Sequence changes in a nanobody designed against Arabidopsis PLR1

The starting design was a nanobody (VHH) of 122 residues, directed at the chloroplastic pyridoxal reductase PLR1 of Arabidopsis thaliana. Its predicted position on the target was too uncertain for any contacts to be assigned. All structures, and the effect of every change, were inferred from computed predictions rather than measured.

Target sequence: CSNNTSNITTFKPLKLPLFWPWQKVKMGPLSVSPMGFGTWAWGNQLLWGYQTSMDDQLQQAFELALENGINLFDTADSYGTGRLNGQSERLLGKFIKESQGLKGKQNEVVVATKFAAYPWRLTSGQFVNACRASLDRLQIDQLGIGQLHWSTASYAPLQELVLWDGLVQMYEKGLVRAVGVSNYGPQQLVKIHDYLKTRGVPLCSAQVQFSLLSMGKEQLEIKSICDELGIRLISYSPLGLGMLTGKYSSSKLPTGPRSLLFRQILPGLEPLLLALSEIAKKRGKTMPQVAINWCICKGTVPIPGIKSVRHVEDNLGALGWKLTNDEQLQLEYAAKESPKSMIQNIFQTR

Starting nanobody: QVQLVETGGGLVQPGGSLRLSCTASGFTFSNWAMHWVRQAPGKGLEWLSGITPSGGTTSYADSVKGRFTISRDNAKNTLYLQMNSLQPDDTAVYFCARETADWGYKDYFDYWGQGTQVTVSS

Backbone model:
């Protein structure tokens, strides 16, 4: 018949999720989105240029992440420069509390924070009090994941045992749903796992720098240990402080102290950056999306930073697709051809 | 115990020059990247310059490029900032700072000096 009627069959597709519920990953008792977000930039004036005038945009970026199914947000009690010490936790707590999308459902957000191994934290009770201070700044009653931020084994091994006992107490008191560590190397990771296991506390996560710029023998050994022991690896700095974005070149460096690192390292990344660019063009993706997707394909949970709504929009595009095995091998080969010795391994114990 | 001590600040007329020094002790100075940062009255911290452990690579903020020169003498455990063509808006406390090797500790810089005052008065 005449189908010259202009407008009647409107198909309104459902808004498809960026990932399906079965794509969530386990971290002990937790079910987390396949990507989370890090909040290191929140309150970091010197490295990331934080100003309080940015808080509204950060809040909008947080809401965008929630709307797209992200439930993992990583912070630390040390985040924030100078007078802004603890500001990252305060902002995250504020955004969770004020979120209309979370009204009555705040416990569905998995908050992961880290407790610094400060030299004045010398008893397990002091470490538990650090957790209580974080809960106060966050304005929540329980963390998803409480993490020891780094190991003291190389300079204060007796302190470390005290901090491990603090993690046990946090778990036993119900202050955290899960326990993790950050910046632990292969040997120390096995030691804490076994220590906690004998005390009835599962080690659920390990957080290390893991990216196409940080995938050497030691990082792969950590990943293998995590797989064997049922520990979920969280990948921080998946974009290498911005080196893997394609935004910078020898003639266009970032402002601030990162420019020193970029001058040293970026010229040596040409094979990797070309491979990232080629795959990104082929897949209709951005270089950040490819780099983050690679971390997901390796079975890790990457936590790129939240700096703006645009950054979150781009990073969310890392979800909903997978690099082929051939594409992953191409990136890994290019990464091995590139220099990567200057930055990535200095923050980790053995 | 890590210490960084700045010297060489003072009062200078516009267009003048100063050379700041930062003497390091308590760590192997030649293994660490070092930076200069300043804070003007009532303002936030402003990164100025950085230098690699060997001294082979330097970087500068746009606000000081061409006027300031960072250098180091690893034999003397000393970091320097040569400041030329000083203007009143360069008035600040100047800090040397050590770039962290432990990215989980507070900030990008793990140790700071006490600072030295530079005043450019017209």
């Amino acid at each position: 018949c005449s189908n010259n009627t202009s407008n009647i069959t409107t198909f309104k597709p459902l808004k498809l999720p960026l990932f399906w519920p079965w794509q969530k990953v386990k971290m002990g008792p937790l079910s987390v989105s396949p990507m989370g977000f890090g909040t290191w930039a929140w309150g970091n004036q010197l490295l990331w240029g934080y100003q309080t005038s940015m808080d509204d945009q950060l809040q909008q970026a947080f809401e965008l992440a929630l709307e797209n199914g992200i439930n993992l947000f990583d912070t630390a009690d040390s985040y924030g420069t100078g007078r802004l010490n603890g500001q990252s936790e305060r902002l995250l707590g504020k955004f969770i509390k004020e979120s209309q999308g979370l009204k009555g459902k705040q416990n569905e957000v998995v908050v992961a924070t880290k407790f610094a191994a400060y030299p004045w934290r010398l008893t397990s009770g002091q470490f538990v009090n650090a957790c209580r201070a974080s809960l106060d700044r966050l304005q929540i009653d329980q963390l998803g994941i409480g993490q020891l931020h780094w190991s003291t084994a190389s300079y204060a091994p007796l302190q470390e045992l005290v901090l491990w006992d603090g993690l046990v107490q946090m778990y036993e008191k119900g202050l955290v749903r899960a326990v993790g560590v950050s910046n632990y190397g292969p040997q120390q990771l096995v030691k804490i796992h076994d220590y906690l296991k004998t005390r009835g506390v599962p080690l659920c996560s390990a957080q290390v720098q893991f990216s196409l710029l940080s995938m050497g023998k030691e990082q792969l050994e950590i990943k293998s240990i995590c797989d064997e022991l049922g520990i979920r690896l969280i990948s921080y700095s998946p974009l290498g402080l911005g080196m893997l974005t394609g935004k910078y070149s020898s003639s266009k460096l970032p402002t601030g102290p990162r420019s020193l690192l970029f001058r040293q390292i970026l010229p040596g990344l040409e094979p990797l950056l070309l491979a990232l660019s080629e795959i990104a063009k082929k897949r209709g993706k951005t270089m950040p999306q490819v780099a983050i997707n690679w971390c997901i394909c390796k079975g890790t949970v990457p936590i790129p930073g939240i700096k703006s709504v645009r950054h979150v929009e781009d990073n969310l595009g890392a979800l909903g697709w997978k690099l082929t095995n051939d594409e992953q091998l191409q990136l890994e080969y290019a990464a091995k051809e590139s220099p990567k010795s200057m930055i990535q391994n200095i923050f980790q114990t053995r | 115990q890590v210490q960084l001590v700045e010297t060489g600040g003072g009062l200078v007329q516009p267009g003048g020059s100063l050379r700041l020094s930062c003497t390091a002790s308590g760590f192997t100075f030649s293994n660490w990247a070092m930076h200069w940062v300043r804070q003007a009255p009532g303002k936030g911290l402003e990164w100025l310059s950085g230098i690699t452990p060997s001294g082979g690579t330097t970087s500068y903020a746009d606000s000081v490029k061409g006027r300031f020169t960072i250098s180091r003498d690893n034999a003397k455990n000393t970091l320097y900032l040569q400041m030329n063509s000083l203007q009143p808006d360069d008035t600040a406390v100047y800090f040397c700072a050590r770039e962290t090797a432990d990215w989980g500790y507070k900030d990008y810089f793990d140790y700071w000096g006490q600072g030295t005052q530079v005043t450019v008065s017209s």

Residues are numbered sequentially along each chain, not by an antibody scheme. Each mutant was made from the incumbent, the best design up to that point, and compared with it.

1. G50->F put a large aromatic ring in the binder's CDR2, replacing a glycine whose contacts were unknown. With this change, the prediction was that the binder might well bind the target less avidly, and G50 stayed. The mutant could not be placed reliably either. A ring may be hard to accommodate where there was no side chain, but there were no contacts to support that explanation.

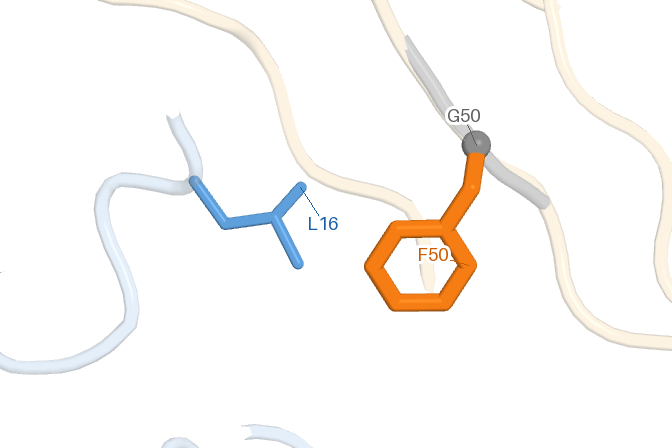
G50->F near target L16, with the old binder laid onto the new pose, the old side chain in gray, the new one in orange and the target in blue. These views use one predicted model apiece and draw its polar contacts as dashes; the text follows the consensus of the predictions, so the two can differ.

2. Y105->I exchanged a tyrosine in the binder's CDR3, also without known partners, for a branched aliphatic residue. The variant's predicted grip on the target loosened, and the change was dropped. Its position remained uncertain, so it was unclear whether the loss of the ring, the loss of the hydroxyl or the added branching mattered.

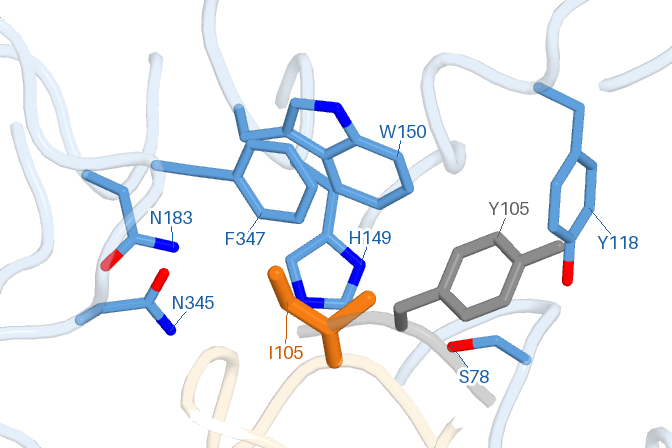
Y105->I among target residues S78, Y118, H149, W150 and F347.

3. Y108->W enlarged another CDR3 aromatic that had no assignable contacts. In this variant, predicted recognition of the target was better, and it became the incumbent. The nanobody now took up a well-defined position, with W108 against target L47, L241, P257, R258 and L261. The broad indole probably filled this largely hydrophobic patch better than tyrosine had, giving the binder an anchor.

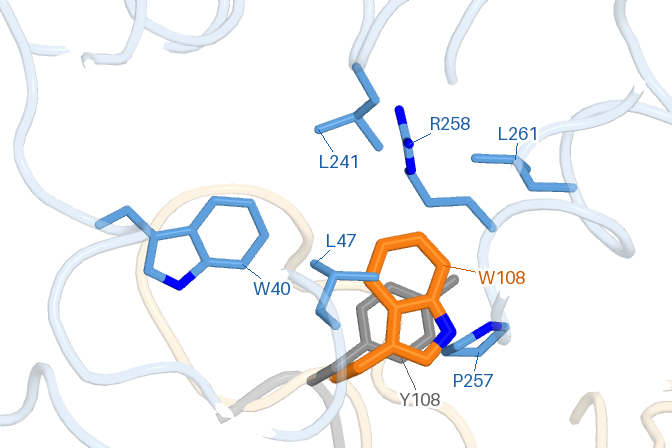
Y108->W with target residues W40, L47, L241, P257, R258 and L261.

4. W47->Y altered a binder framework residue that rested on target G256 and P257. With tyrosine there, the binder was predicted to bind far less avidly, so W47 was retained. The mutant no longer had a dependable placement. Glycine and proline offer a surface that suits a wide, flat ring, and the smaller tyrosine may have covered too little of it.

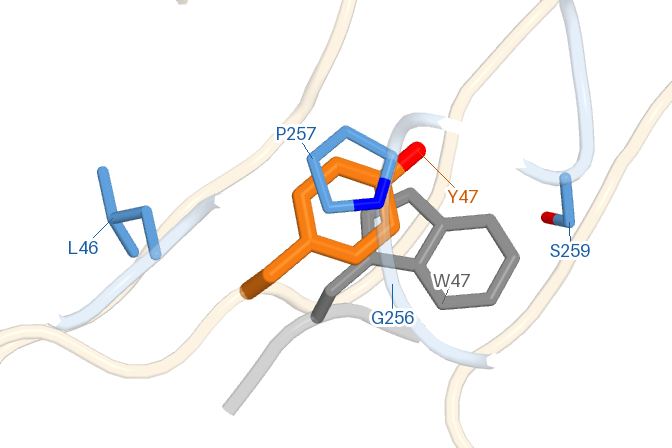
W47->Y beside target residues L46, G256, P257 and S259.

5. A101->H introduced an imidazole in CDR3, where the binder's alanine touched target I346. The modelled grip of this variant probably loosened, and the incumbent stood. No trustworthy arrangement of the complex emerged. A fairly polar ring might be a poor neighbour for isoleucine, though the explanation is as tentative as the outcome.

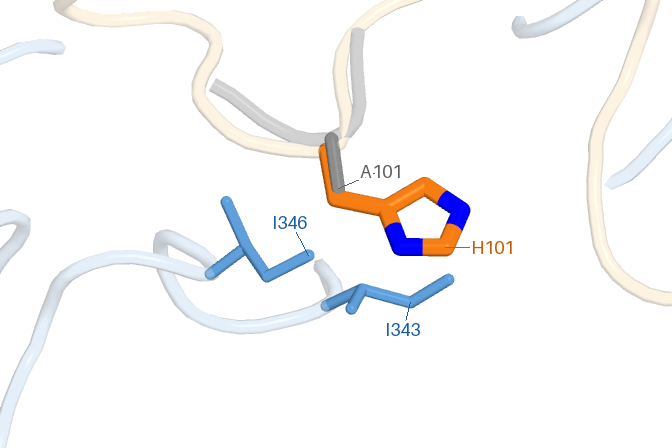
A101->H next to target residues I343 and I346.

6. W108->F reduced the binder's ring that lay against target L47, L241, P257, R258 and L261. Computed recognition of the target was poorer, and tryptophan was kept. The binder's position became uncertain again, as it had been with tyrosine. Since both single-ring residues fell short, the size of the indole was a likelier source of its advantage than the mere absence of a hydroxyl.

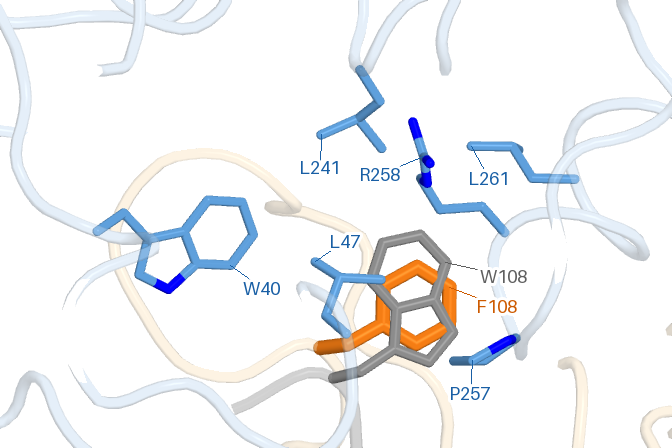
W108->F with target residues W40, L47, L241, P257, R258 and L261.

7. A101->Y replaced the binder's alanine beside target I346 with a phenolic ring. With this change, the prediction was that the binder might well bind more avidly, and the mutant became the incumbent, carrying both Y101 and W108. Y101 lay against target I343 and I346, and its backbone formed a hydrogen bond with that of I346. Elsewhere, binder D107 reached target T81, and binder K65 was no longer close to the like-charged target R263. Tyrosine's larger, less polar ring plausibly suited the isoleucines in a way that histidine's had not.

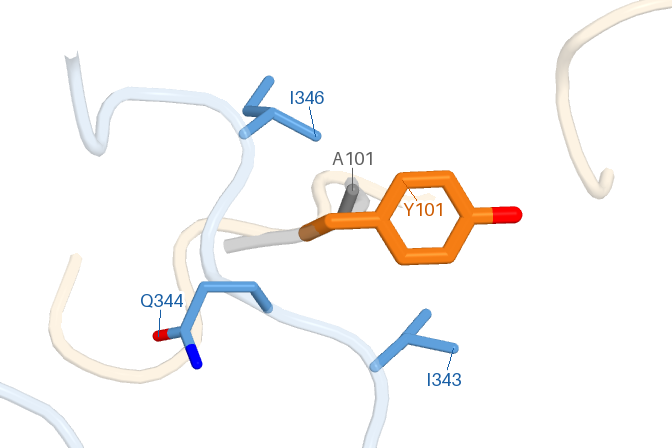
A101->Y alongside target residues I343, Q344 and I346.

8. W103->Y shrank a CDR3 tryptophan that contacted target W40, L241, M342 and I343. The variant's predicted grip loosened, and the change was set aside. Y103 kept target L241 and picked up L261, but gave up the other partners. Binder L45 met target L46, and binder Y105 gained packing and a backbone hydrogen bond with target H149. However, binder Y101 lost its backbone bond to target I346, while binder D102 and D107 parted from target F347 and T81, respectively. The smaller ring seemed to let the loop shift, at a cost the new contacts did not repay.

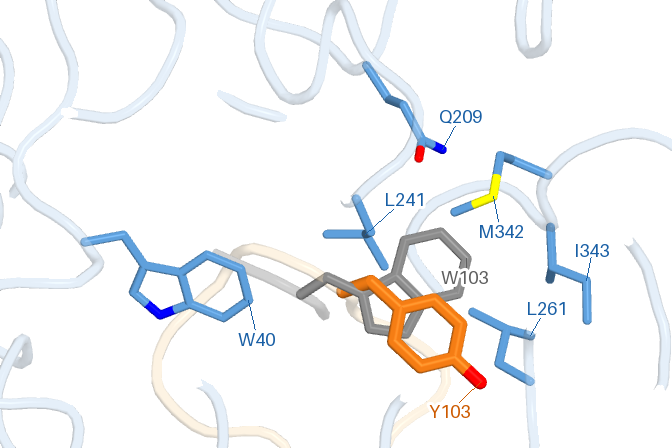
W103->Y among target residues W40, Q209, L241, L261, M342 and I343.

9. W103->N put a small polar amide in place of the same tryptophan, with its nonpolar target neighbours W40, L241, M342 and I343. Predicted recognition was far poorer, and W103 stayed. The nanobody could not be positioned with confidence. Together with the tyrosine result, this suggested that the site needed a large hydrophobic surface, and that the penalty grew as more of it was removed.

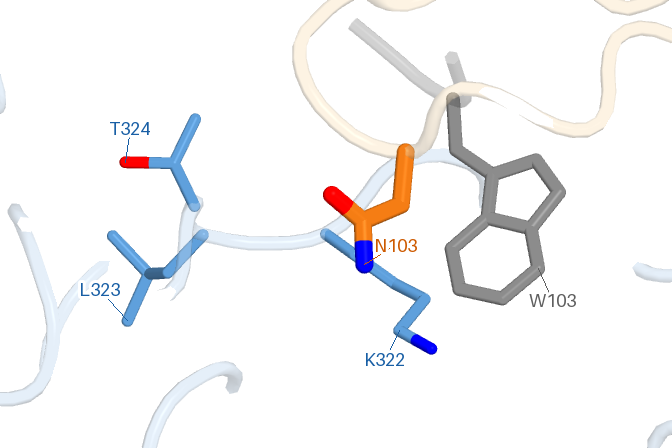
W103->N, with the old binder laid onto the new pose and target residues K322, L323 and T324 drawn.

10. F109->V removed a CDR3 ring that touched target L46 and P257. With valine, the binder was expected to bind far less avidly, and the incumbent was unchanged. The complex lost its defined arrangement. Valine is also hydrophobic, but it was probably too short to reach both target residues, and its branching may have disturbed the binder's adjacent W108.

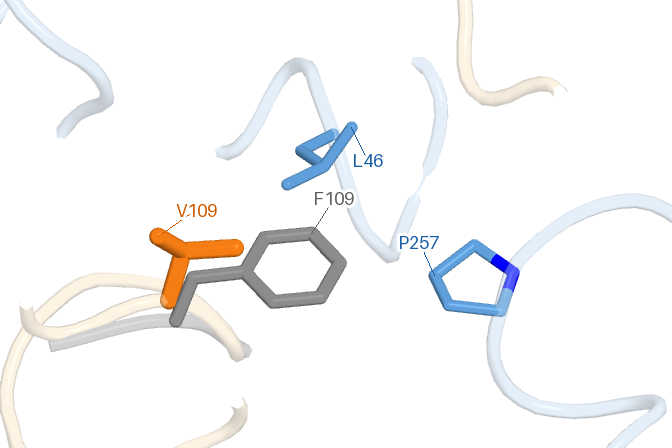
F109->V with target residues L46 and P257.

11. D102->Q swapped an acidic CDR3 residue for a longer, neutral one. The aspartate had hydrogen-bonded to target N345 and lain against both N345 and F347. The computed grip tightened greatly, and Q102 joined Y101 and W108 in the new incumbent. Glutamine itself kept only the F347 contact, while the backbone of binder W103 gained a hydrogen bond to target N345. Burying a charge is costly, so a neutral residue may have sat more comfortably beside the phenyl ring and let the neighbouring backbone settle.

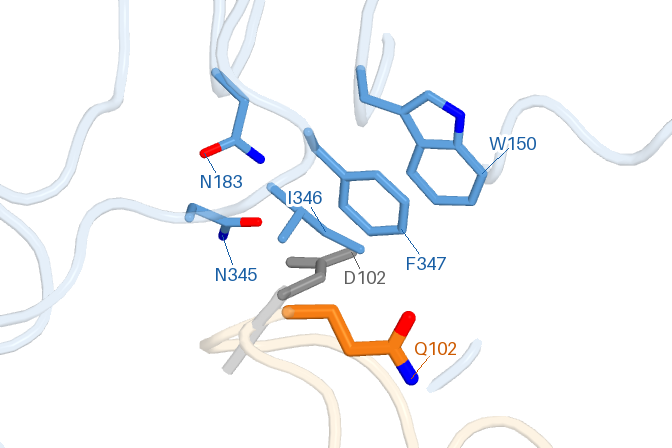
D102->Q amid target residues W150, N183, N345, I346 and F347.

12. K106->M removed the charge from a CDR3 residue that touched target S78 and bonded through its backbone to target N44. Modelled recognition was poorer, so lysine remained. M106 still touched S78, but its backbone bond went to target W40. Binder L45 and T57 gained contacts with target L46 and Q264, and the hydrogen bond to target R263 passed from the backbone of binder T58 to S59. Meanwhile, binder W103 lost its contact with target L241 and its bond to the backbone of target I343. That disturbance of W103 may have outweighed the gains.

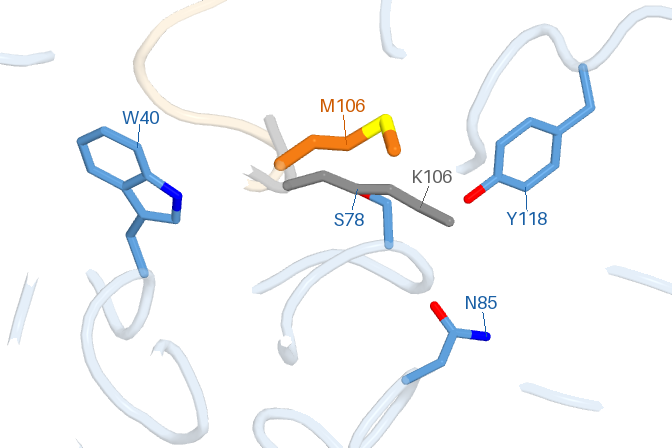
K106->M near target residues W40, S78, N85 and Y118.

13. Q102->H placed a ring where the binder's glutamine met target F347. With histidine, the prediction was that the binder might well bind much as before, and the incumbent kept Q102. H102 touched target W150 as well as F347. Binder S59 replaced T58 as the hydrogen-bond partner of target R263, binder K65 came near that same positive residue, and binder W112 lost touch with target L46. These shifts may have cancelled out. Histidine is usually uncharged, so the result fitted the idea that shedding aspartate's charge was what counted here.

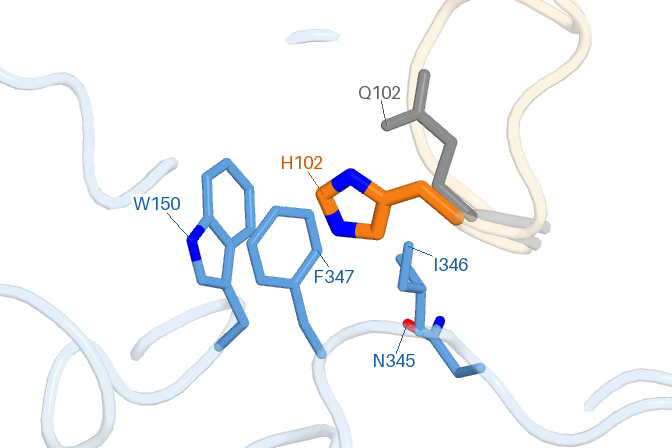
Q102->H beside target residues W150, N345, I346 and F347.

14. G104->V added a branched side chain to a CDR3 glycine whose backbone hydrogen-bonded to target Y79 and H149. The variant's predicted grip loosened, and glycine was retained. V104 touched target Y236, but both backbone bonds disappeared. Binder Q102 and W103 gained contacts with target I346 and W40, and the backbone of binder Y105 bonded to target S78. Yet W103 lost its hydrogen bonds with target I343 and N345, along with its packing against N345. Glycine probably allowed a close approach or a backbone shape that valine could not match.

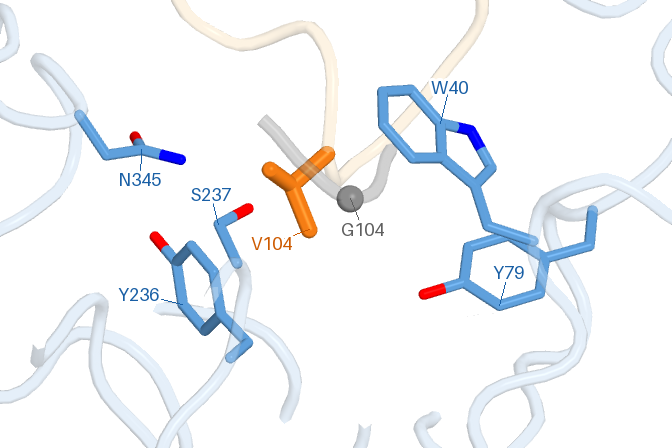
G104->V among target residues W40, Y79, Y236, S237 and N345.

The best design of the series was mutant 11, which combined A101->Y, D102->Q and Y108->W. It was predicted to bind far better than the start, and its interface was modelled with confidence.

Final nanobody: QVQLVETGGGLVQPGGSLRLSCTASGFTFSNWAMHWVRQAPGKGLEWLSGITPSGGTTSYADSVKGRFTISRDNAKNTLYLQMNSLQPDDTAVYFCARETYQWGYKDWFDYWGQGTQVTVSS

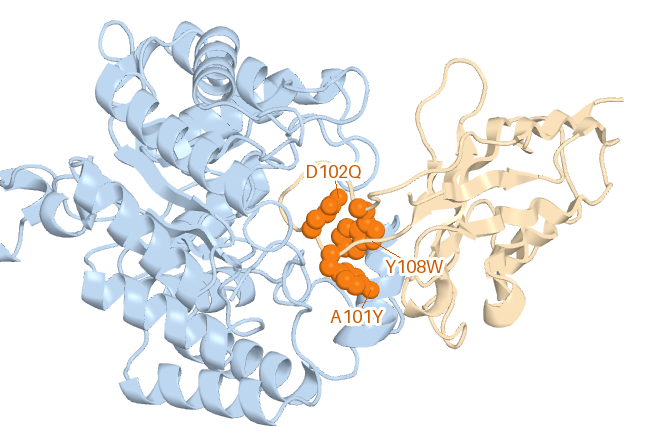
The whole final complex, with the target in pale blue, the binder in pale orange and the side chains that differ from the start as orange spheres.

Against this face of PLR1, the predictions favored an interface carried by large aromatic residues in CDR3. Tryptophan was preferred at binder position 108, on the patch formed by target L47, L241, P257, R258 and L261. It was also preferred at 103, where in the final design it lay against target Y236, L241, L261, I343 and N345 and hydrogen-bonded to Q209 and the backbone of I343. Binder F109 and framework W47 covered the region around target P257, while binder Y105 met target S78, Y118, H149, W150 and F347.

Along the target loop from I343 to F347, the predictions favored tyrosine at binder position 101 and glutamine or histidine over aspartate at 102. They also favored keeping glycine at 104 and lysine at 106, both of which bonded to the target through their backbones. They argued against shrinking the aromatic anchors, adding bulk at binder G50 or G104, and accepting new contacts at the expense of those made by binder W103.